Mutations in a minibinder designed against ribosomal protein bL25

The target is large ribosomal subunit protein bL25 from Rhodospirillum rubrum.

Target sequence: MSDIGTLSAKGRDRAGKGAARATRREGQVPAVIYGGRQDPVLLSLAPRLIHTEMRKAGFSSRLFDLTVEGGETHRVMVQDVQFHPVTDMPIHVDFLRIGKDTEVTVAIPVHFINETASPGLKRGGVLNVVRHEIEVHGRPDALPDFFEVDLTGAEVGDSIHVGVVKIPEGVRPVIAERDFTICTIAAPSGLKSEEAAAGEAAAAAATPAA

Starting binder sequence: MSREERIRRLVRDDERLRAYLMAMLEERGFDVGDYSEEEQRKIYFAILRRVFVRSGRNELTIKEIRRFLFENPEIFEEVIEEVRRERRRRQ

Structure prediction before any mutation:
Amino acid sequence: MSDIGTLSAKGRDRAGKGAARATRREGQVPAVIYGGRQDPVLLSLAPRLIHTEMRKAGFSSRLFDLTVEGGETHRVMVQDVQFHPVTDMPIHVDFLRIGKDTEVTVAIPVHFINETASPGLKRGGVLNVVRHEIEVHGRPDALPDFFEVDLTGAEVGDSIHVGVVKIPEGVRPVIAERDFTICTIAAPSGLKSEEAAAGEAAAAAATPAA
Amino acid sequence: MSREERIRRLVRDDERLRAYLMAMLEERGFDVGDYSEEEQRKIYFAILRRVFVRSGRNELTIKEIRRFLFENPEIFEEVIEEVRRERRRRQ
């Protein structure tokens, strides 16, 4: 269970094109608070505050009390953090106001458990992670810190789909129409290379079309 | 369902998406509050149509929409200019 975090930020004035860039040049991260049927609040934050919170478990589902210097405190969740593609610095943060009846959309990380009970992994198979997180809808109090994917009995060549993931009551995937893949168990690199080469040779010899 | 209808449903039904779009417009100095709710919805529709058309997608999650707009911020400026031009013509 995540405690409610605290953040502090400075308000920033509505400004034209380039104001967010100016905030970044000062070493700050531009951010906004929106939702809750209230006007947006424009902010700047120290990047260290975001990095510190991101290292903690349950960041995606954690509630924050965000205090604006000289202003009010807002109950929020982080909806998104945009990063610079080269420096990996946060360049924008979205906060959503959270009320008692607010349903949110968040990406919840996936944790794989019982690796030692997977015959495929014991055999030297490689866990190929297709999705590291699952985007879901739910109330903040129903959201888990992570989803567990049980690898018990998983063999080389198996795929584990979202349909077998244990999802708490009150939480539902954003993509509900498809039973999408979470991970696969692939053959080991050395074994895979040898099997692939043998299979290619056998397929080439067996191919009638030529 | 047509792309146009899907976008209309997003604008009508997703209060958080509307709040996000309002925040992004206000961050750029565009005062959304100067417009009626009907006009605001038209503004949001114009933004989202550009996202779907330029992405080549008929379905996008809200996170994907936010990412595309962040990567293509000129969309906001284009719609802002279009809206301001239309207001000048009516005066």
């Amino acid at each position: 269970m995540s405690d409610i975090g605290t953040l502090s930020a400075k308000g920033r004035d509505r400004a034209g094109k380039g104001a967010a860039r100016a905030t970044r040049r000062e070493g700050q991260v531009p951010a906004v608070i929106y939702g809750g049927r209230q006007d947006p609040v424009l902010l700047s934050l120290a990047p260290r505050l975001i990095h510190t919170e991101m290292r903690k478990a349950g960041f995606s589902s954690r509630l924050f009390d965000l205090t604006v210097e000289g202003g009010e405190t807002h109950r929020v969740m982080v909806q998104d953090v945009q990063f610079h593609p080269v420096t990996d610095m946060p360049i924008h943060v979205d906060f959503l106001r959270i009320g008692k009846d607010t349903e949110v959309t968040v990406a919840i990380p996936v944790h794989f458990i019982n690796e030692t009970a997977s015959p495929g992994l014991k055999r030297g198979g490689v866990l190929n992670v297709v999705r590291h997180e699952i985007e879901v809808h739910g109330r903040p109090d129903a959201l888990p810190d992570f989803f567990e994917v049980d690898l018990t009995g998983a063999e080389v060549g198996d795929s584990i789909h979202v349909g077998v993931v244990k999802i708490p009551e009150g939480v539902r995937p954003v993509i509900a129409e498809r039973d999408f893949t979470i991970c696969t168990i692939a053959a080991p690199s050395g074994l895979k290379s040898e099997e692939a080469a043998a299979g290619e040779a056998a397929a080439a010899a067996a191919t009638p079309a030529a | 369902m047509s792309r146009e209808e899907r976008i209309r449903r997003l604008v009508r039904d997703d209060e958080r998406l509307r709040a996000y779009l309002m925040a992004m417009l206000e961050e750029r100095g565009f005062d959304v509050g100067d417009y009626s709710e009907e006009e605001q919805r038209k503004i949001y529709f114009a933004i989202l149509r550009r996202v779907f058309v330029r992405s080549g997608r008929n379905e996008l999650t809200i996170k994907e929409i936010r990412r595309f707009l962040f990567e293509n911020p000129e969309i906001f400026e284009e719609v802002i200019e279009e809206v301001r031009r239309e207001r000048r013509r009516r005066q």

All structures, and the effect of every mutation on binding, are computational predictions rather than measurements.

1. Mutating the binder from Y to M at position 20 is predicted to leave binding about the same. In helix 2, the tyrosine rests against target Y34 and D94, whereas methionine keeps only the Y34 contact. The aromatic ring and its hydroxyl therefore appear dispensable. The starting binder remains the parent sequence.

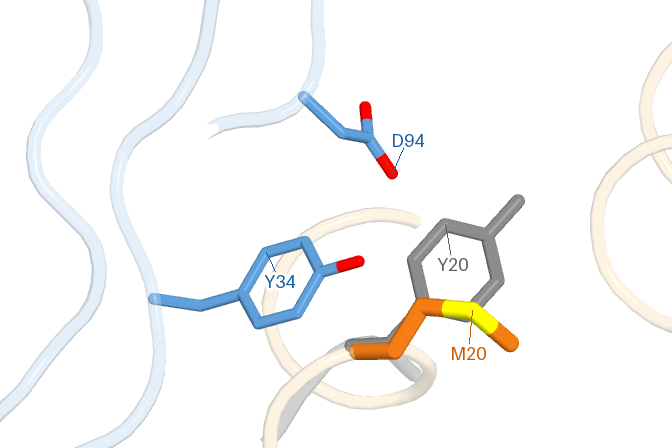
Y to M at binder position 20 near target Y34 and D94, with the old side chain gray, the new one orange and target residues blue. In every panel, a dashed line is a polar contact in that particular model; the text goes by what most predictions agree on, which may be fewer bonds.

2. The candidate with E to W at position 15, R to F at position 16 and R to M at position 66 is predicted to bind far more weakly. In the parent sequence, E15 pairs with target R37, R16 hydrogen-bonds to the backbone of target E103, and R66 forms salt bridges with target D80 and D94. The candidate cannot be placed reliably and is dropped. Hydrophobic replacements probably leave these polar partners unsatisfied.

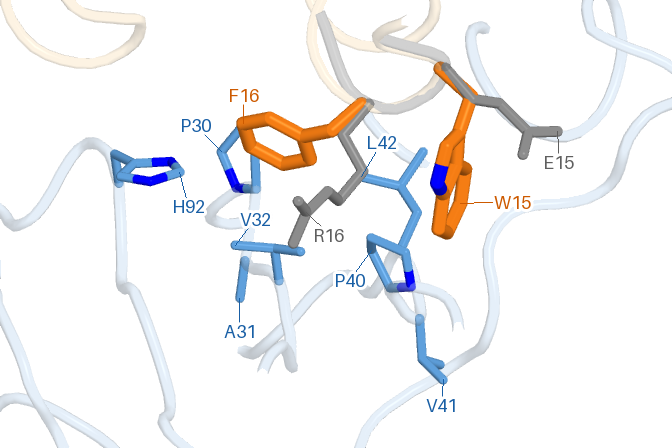
R to F at position 16 and E to W at position 15, with the parent overlaid on the new pose, near target V32, P40, L42 and H92.

3. Together, Y to F at position 20, E to A at position 27 and F to K at position 70 are expected to hurt binding severely. Alanine cannot reproduce binder E27's salt bridge to target R12 or its hydrogen bond to target H92. Lysine replaces a ring that lies against target Q82, I91 and H92. No dependable binding mode emerges to show which loss matters most, and the parent sequence is kept.

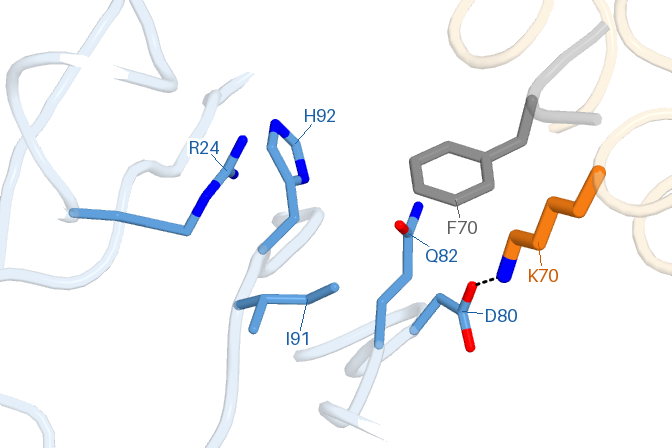
F to K at position 70, with target R24, D80, Q82, I91 and H92.

4. On its own, R to K at position 16 is predicted to weaken binding greatly. The arginine lies against target L96 and hydrogen-bonds to the backbone of target E103; with lysine, the binder's placement becomes uncertain. Since the charge is preserved, side-chain shape or hydrogen-bonding geometry is likely what counts here. The mutation is discarded.

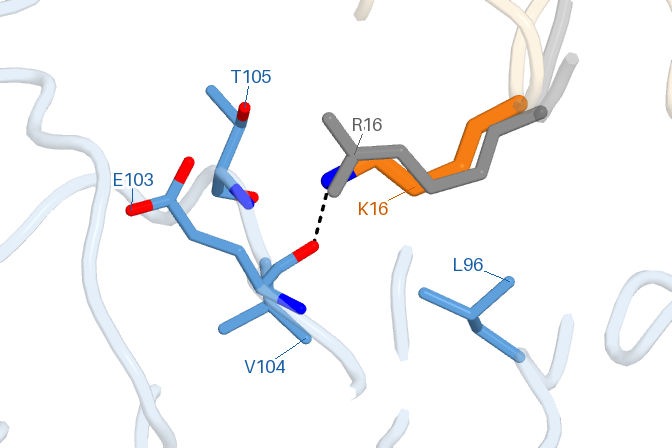
R to K at position 16, with target L96, E103, V104 and T105.

5. Combining Y to W at position 20, R to Y at position 28 and F to R at position 70 makes little predicted difference. Binder W20 still touches target Y34 and hydrogen-bonds to target D94, while position 28 stays peripheral. Binder R70 gives up target I91 but forms hydrogen bonds to target Q82 and H92 and a salt bridge to D94. Lost packing at binder A19 and A23 may offset these polar gains. The parent sequence stands.

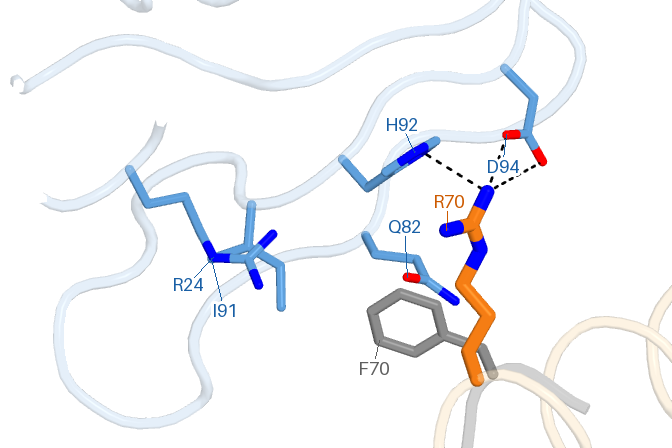
F to R at position 70, with target R24, Q82, I91, H92 and D94.

6. With A to D at position 19, E to S at position 27 and V to A at position 83, predicted binding falls sharply. Aspartate puts a charge where a small nonpolar side chain meets target Y34, and serine cannot replace the glutamate's salt bridge to target R12. Either seems a likelier cause than the loss of binder V83, which has no consistent target contact. The candidate lacks a well-defined pose and is set aside.

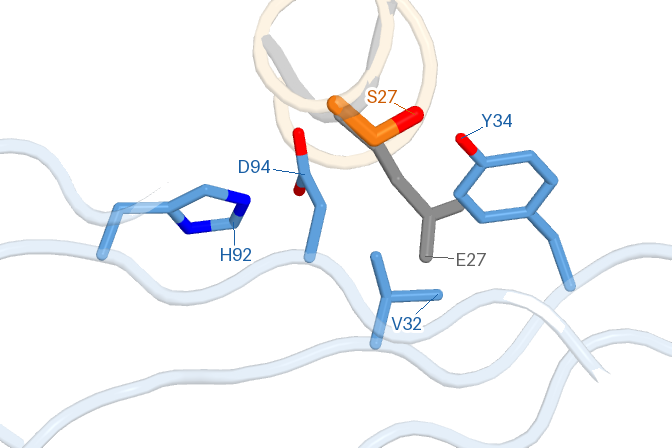
E to S at position 27, with the parent overlaid on the new pose, near target V32, Y34, H92 and D94.

7. Mutating E to F at position 27, R to W at position 28 and R to L at position 67 is expected to hurt greatly. Binder R28 and R67 only graze the target, whereas binder E27 engages target R12, L42 and H92. Losing that glutamate is a plausible cause, although the modelled complex is too uncertain to confirm it. None of the mutations is retained.

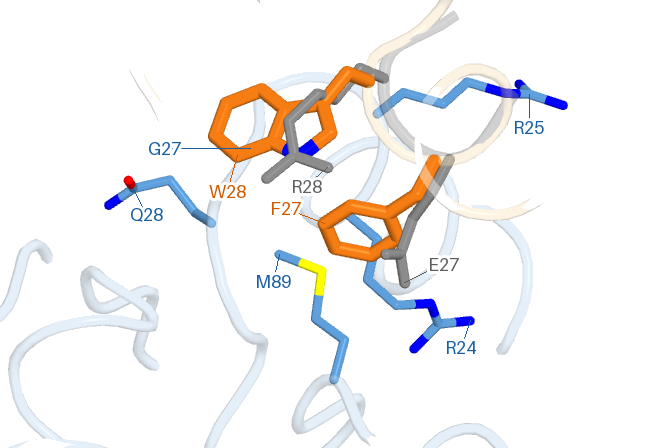
E to F at position 27 and R to W at position 28, with the parent overlaid on the new pose, near target R24, R25, Q28 and M89.

8. The combination of E to F at position 27, R to L at position 28 and R to N at position 66 is predicted to weaken binding drastically. It removes charge pairing from both helix 2, with target R12, and helix 4, with target D80 and D94. This may explain why the binder finds no settled position. The parent sequence is unchanged.

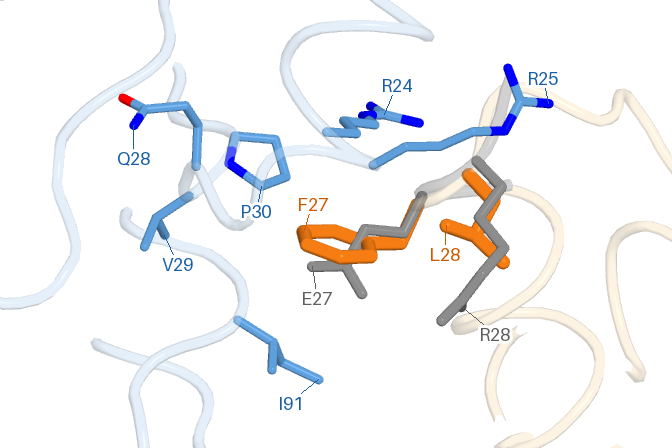
E to F at position 27 and R to L at position 28, with the parent overlaid on the new pose, near target R24, R25, P30 and I91.

9. For G to Q at position 29, T to V at position 61 and R to T at position 66, the prediction is much weaker binding. Binder G29 and T61 sit in loops at the fringe of the interface. At position 66, short, neutral threonine cannot form the salt bridges to target D80 and D94, though replacing a loop glycine could also strain the binder. The candidate has no reliable pose and is not kept.

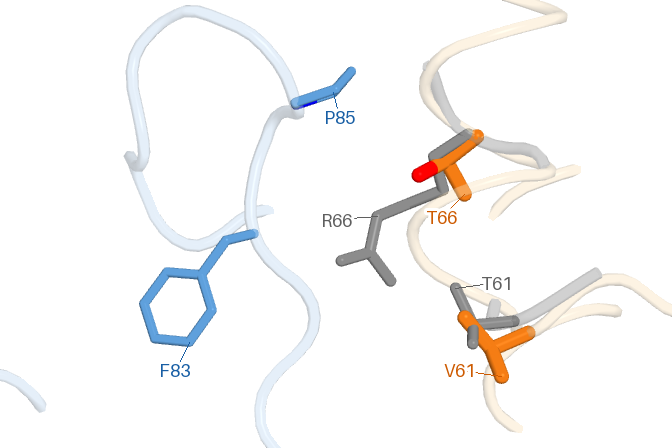
R to T at position 66 and T to V at position 61, with the parent overlaid on the new pose, near target F83 and P85.

10. Introducing E to I at position 27, R to I at position 66 and F to N at position 70 is expected to hurt badly. The isoleucines cannot pair with the charges of target R12, D80 and D94, and asparagine offers less surface than phenylalanine to target I91 and H92. These losses may compound one another, but the binder's placement is unresolved. The parent sequence stays.

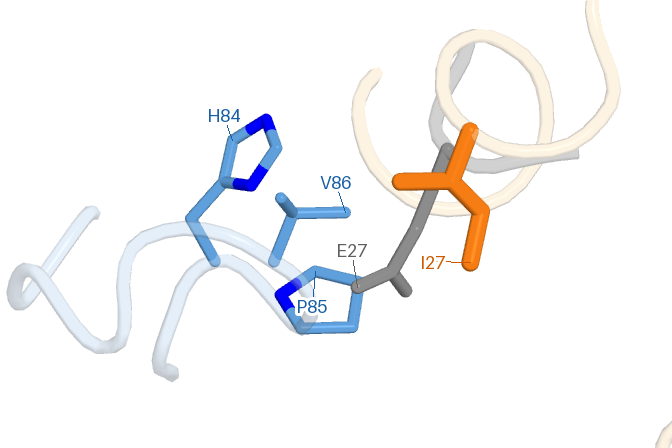
E to I at position 27, with the parent overlaid on the new pose, near target H84, P85 and V86.

11. Together, R to Q at position 16, R to M at position 28 and I to L at position 62 are predicted to strengthen binding greatly. Binder Q16 stays against target L96 and exchanges the hydrogen bond to target E103 for bonds to target Q79 and the T105 backbone. Its amide can both donate and accept, which may suit this site. Where isoleucine makes no lasting contact, binder L62 rests on target T105 and E135, and its backbone hydrogen-bonds to E135. Binder M28 only brushes target G16 and K17. No mutation is isolated as the cause, and all three enter the parent sequence.

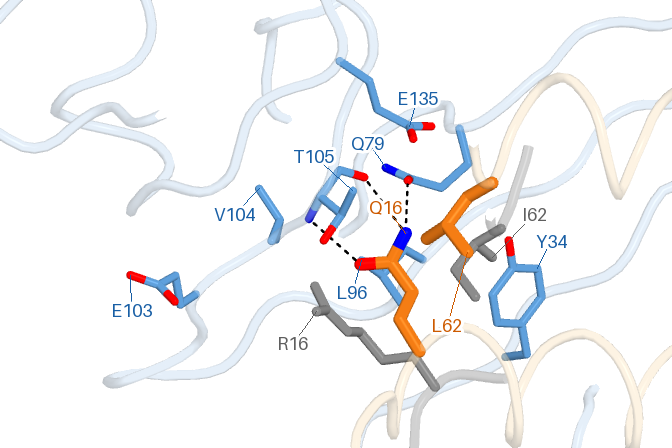
R to Q at position 16 and I to L at position 62, with target Q79, L96, E103, T105 and E135.

12. The single mutation R to K at position 66 is expected to help slightly. Lysine keeps the salt bridge to target D94 and adds a hydrogen bond to target Y34, while giving up target Q79 and D80. This exchange does not clearly explain the gain, but it suggests that either positive side chain can serve near D94. The candidate becomes the parent sequence.

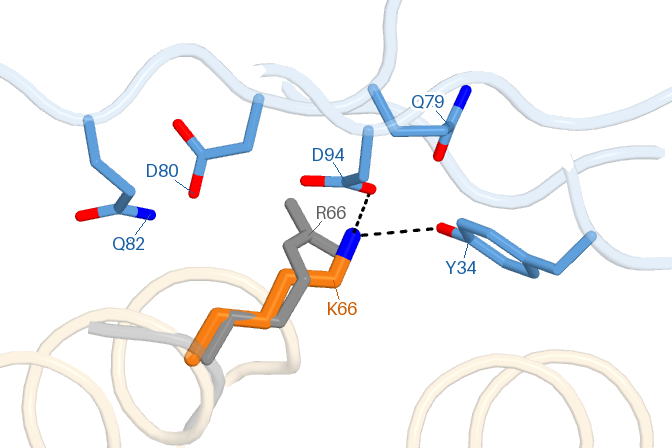
R to K at position 66, with target Y34, Q79, D80, Q82 and D94.

13. Changing Y to M at position 20, M to R at position 24 and R to E at position 85 is predicted to weaken binding. Binder position 24 trades packing against target H92 for a salt bridge to target D94, which position 20 no longer touches. Position 85 remains outside the interface. Binder Q16 also loses its hydrogen bonds to target Q79 and T105, and these losses may outweigh the new charge pair. The candidate is dropped.

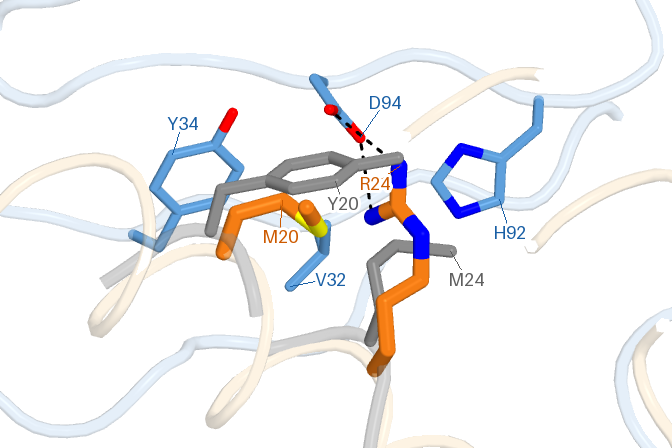
Y to M at position 20 and M to R at position 24, with target V32, Y34, H92 and D94.

14. A candidate carrying M to R at position 24, E to Y at position 26 and G to K at position 33 is expected to bind about as well as the parent sequence. Binder Y26 lies against target P40 and L42, which glutamate scarcely reaches, and binder K33 pairs with target D39. However, binder R24 only skims target H92, and binder Q16 loses its hydrogen bond to target Q79. Gains and losses seem to cancel, and nothing is carried forward.

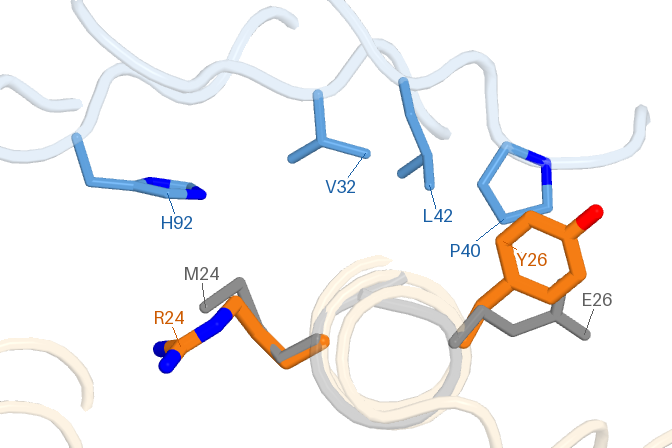
E to Y at position 26 and M to R at position 24, with target V32, P40, L42 and H92.

15. Mutating E to R at position 15, Q to S at position 16 and K to Y at position 63 brings a large predicted loss of binding. Arginine may repel target R37, the glutamate's former partner. Serine is probably too short to span target Q79, L96 and T105, and tyrosine forfeits the salt bridge to target E133. With no trustworthy pose, these remain inferences, and the parent sequence is retained.

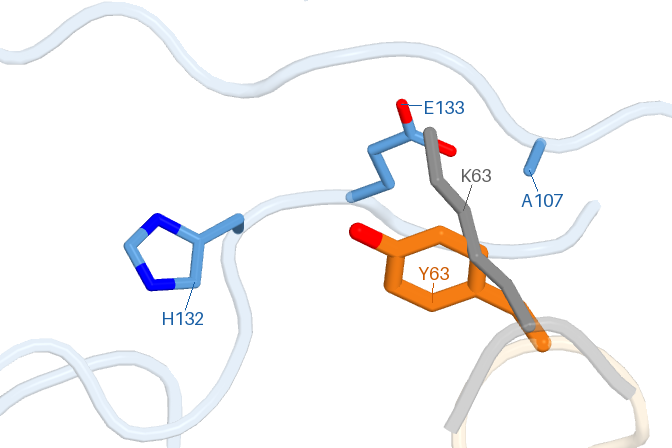
K to Y at position 63, with the parent overlaid on the new pose, near target A107, H132 and E133.

16. In combination, Y to M at position 20, E to Y at position 26 and K to R at position 66 are predicted to strengthen binding slightly. Binder M20 keeps target Y34 but releases D94, while binder Y26 covers the nonpolar target residues P40 and L42. Binder R66 preserves lysine's bonds to target Y34 and D94 and also reaches target D80 and the Q79 backbone. Nearby, binder R67 gains bonds to target D80 and the V81 backbone. None of these replacements shows an advantage in earlier candidates, so the benefit may depend on context. This candidate becomes the parent sequence.

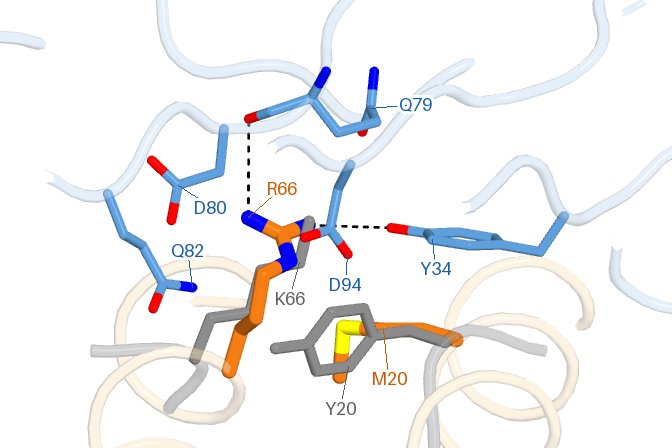
K to R at position 66 and Y to M at position 20, with target Y34, Q79, D80, Q82 and D94.

17. The mutation Y to M at position 26 is expected to be roughly neutral. Methionine keeps target P40 but loses L42, and binder R66 loses its salt bridge to target D94. Binder A19, M22 and A23 regain contact with target Y34, P40 and V32, respectively, which may compensate. The parent sequence keeps its tyrosine.

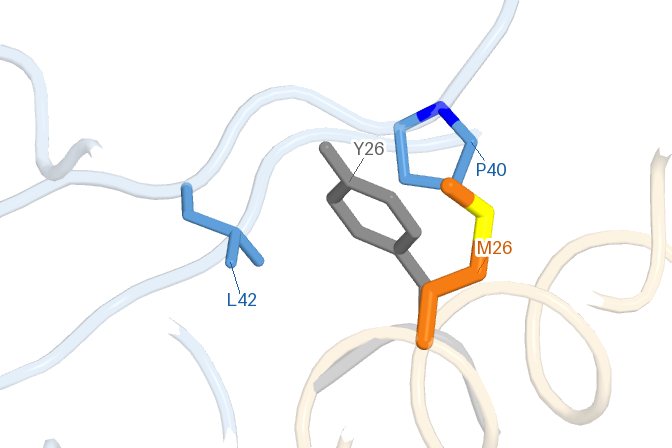
Y to M at position 26, with target P40 and L42.

The best design overall is candidate 16, which is predicted to bind far more strongly than the starting binder and has a confidently modelled interface. It differs from the start by Q16, M20, Y26, M28 and L62, with arginine restored at position 66.

Final binder sequence: MSREERIRRLVRDDEQLRAMLMAMLYEMGFDVGDYSEEEQRKIYFAILRRVFVRSGRNELTLKEIRRFLFENPEIFEEVIEEVRRERRRRQ

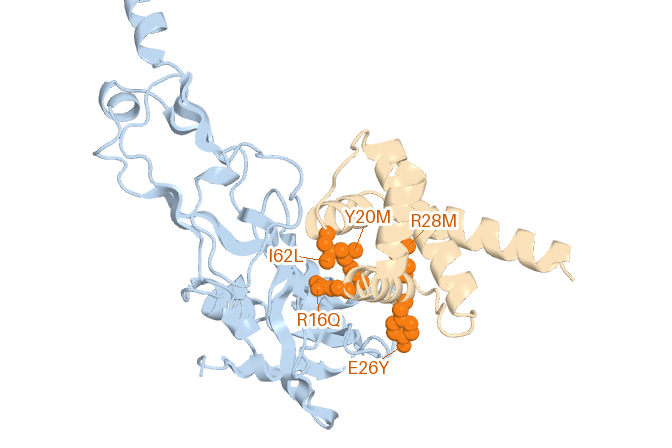
The final complex, with the target pale blue, the binder pale orange and side chains that differ from the start shown as orange spheres.

Against this target, the predictions favor an interface carried by binder helices 2 and 4, with matched charges around modest nonpolar patches. Acidic side chains at binder positions 15 and 27 meet target R37 and R12. Basic ones at positions 63, 66 and 67 meet target E133, D94 and D80, with either arginine or lysine serving at 66. The largest predicted gain comes with glutamine at 16 and leucine at 62, both against target T105, introduced alongside methionine at 28.

For packing, the favored design has a sizeable uncharged side chain at binder position 20 against target Y34, alanine at 23, and tyrosine at 26 over target P40, where methionine does about as well. Phenylalanine at 70 covers target I91 and H92, although arginine is tolerated in one combination. The predictions argue against lysine at 16 and, on the evidence of combined mutations only, against removing or reversing the charges at 15, 27, 63 and 66. An added salt bridge is not necessarily expected to help when existing packing and hydrogen bonds are lost in return.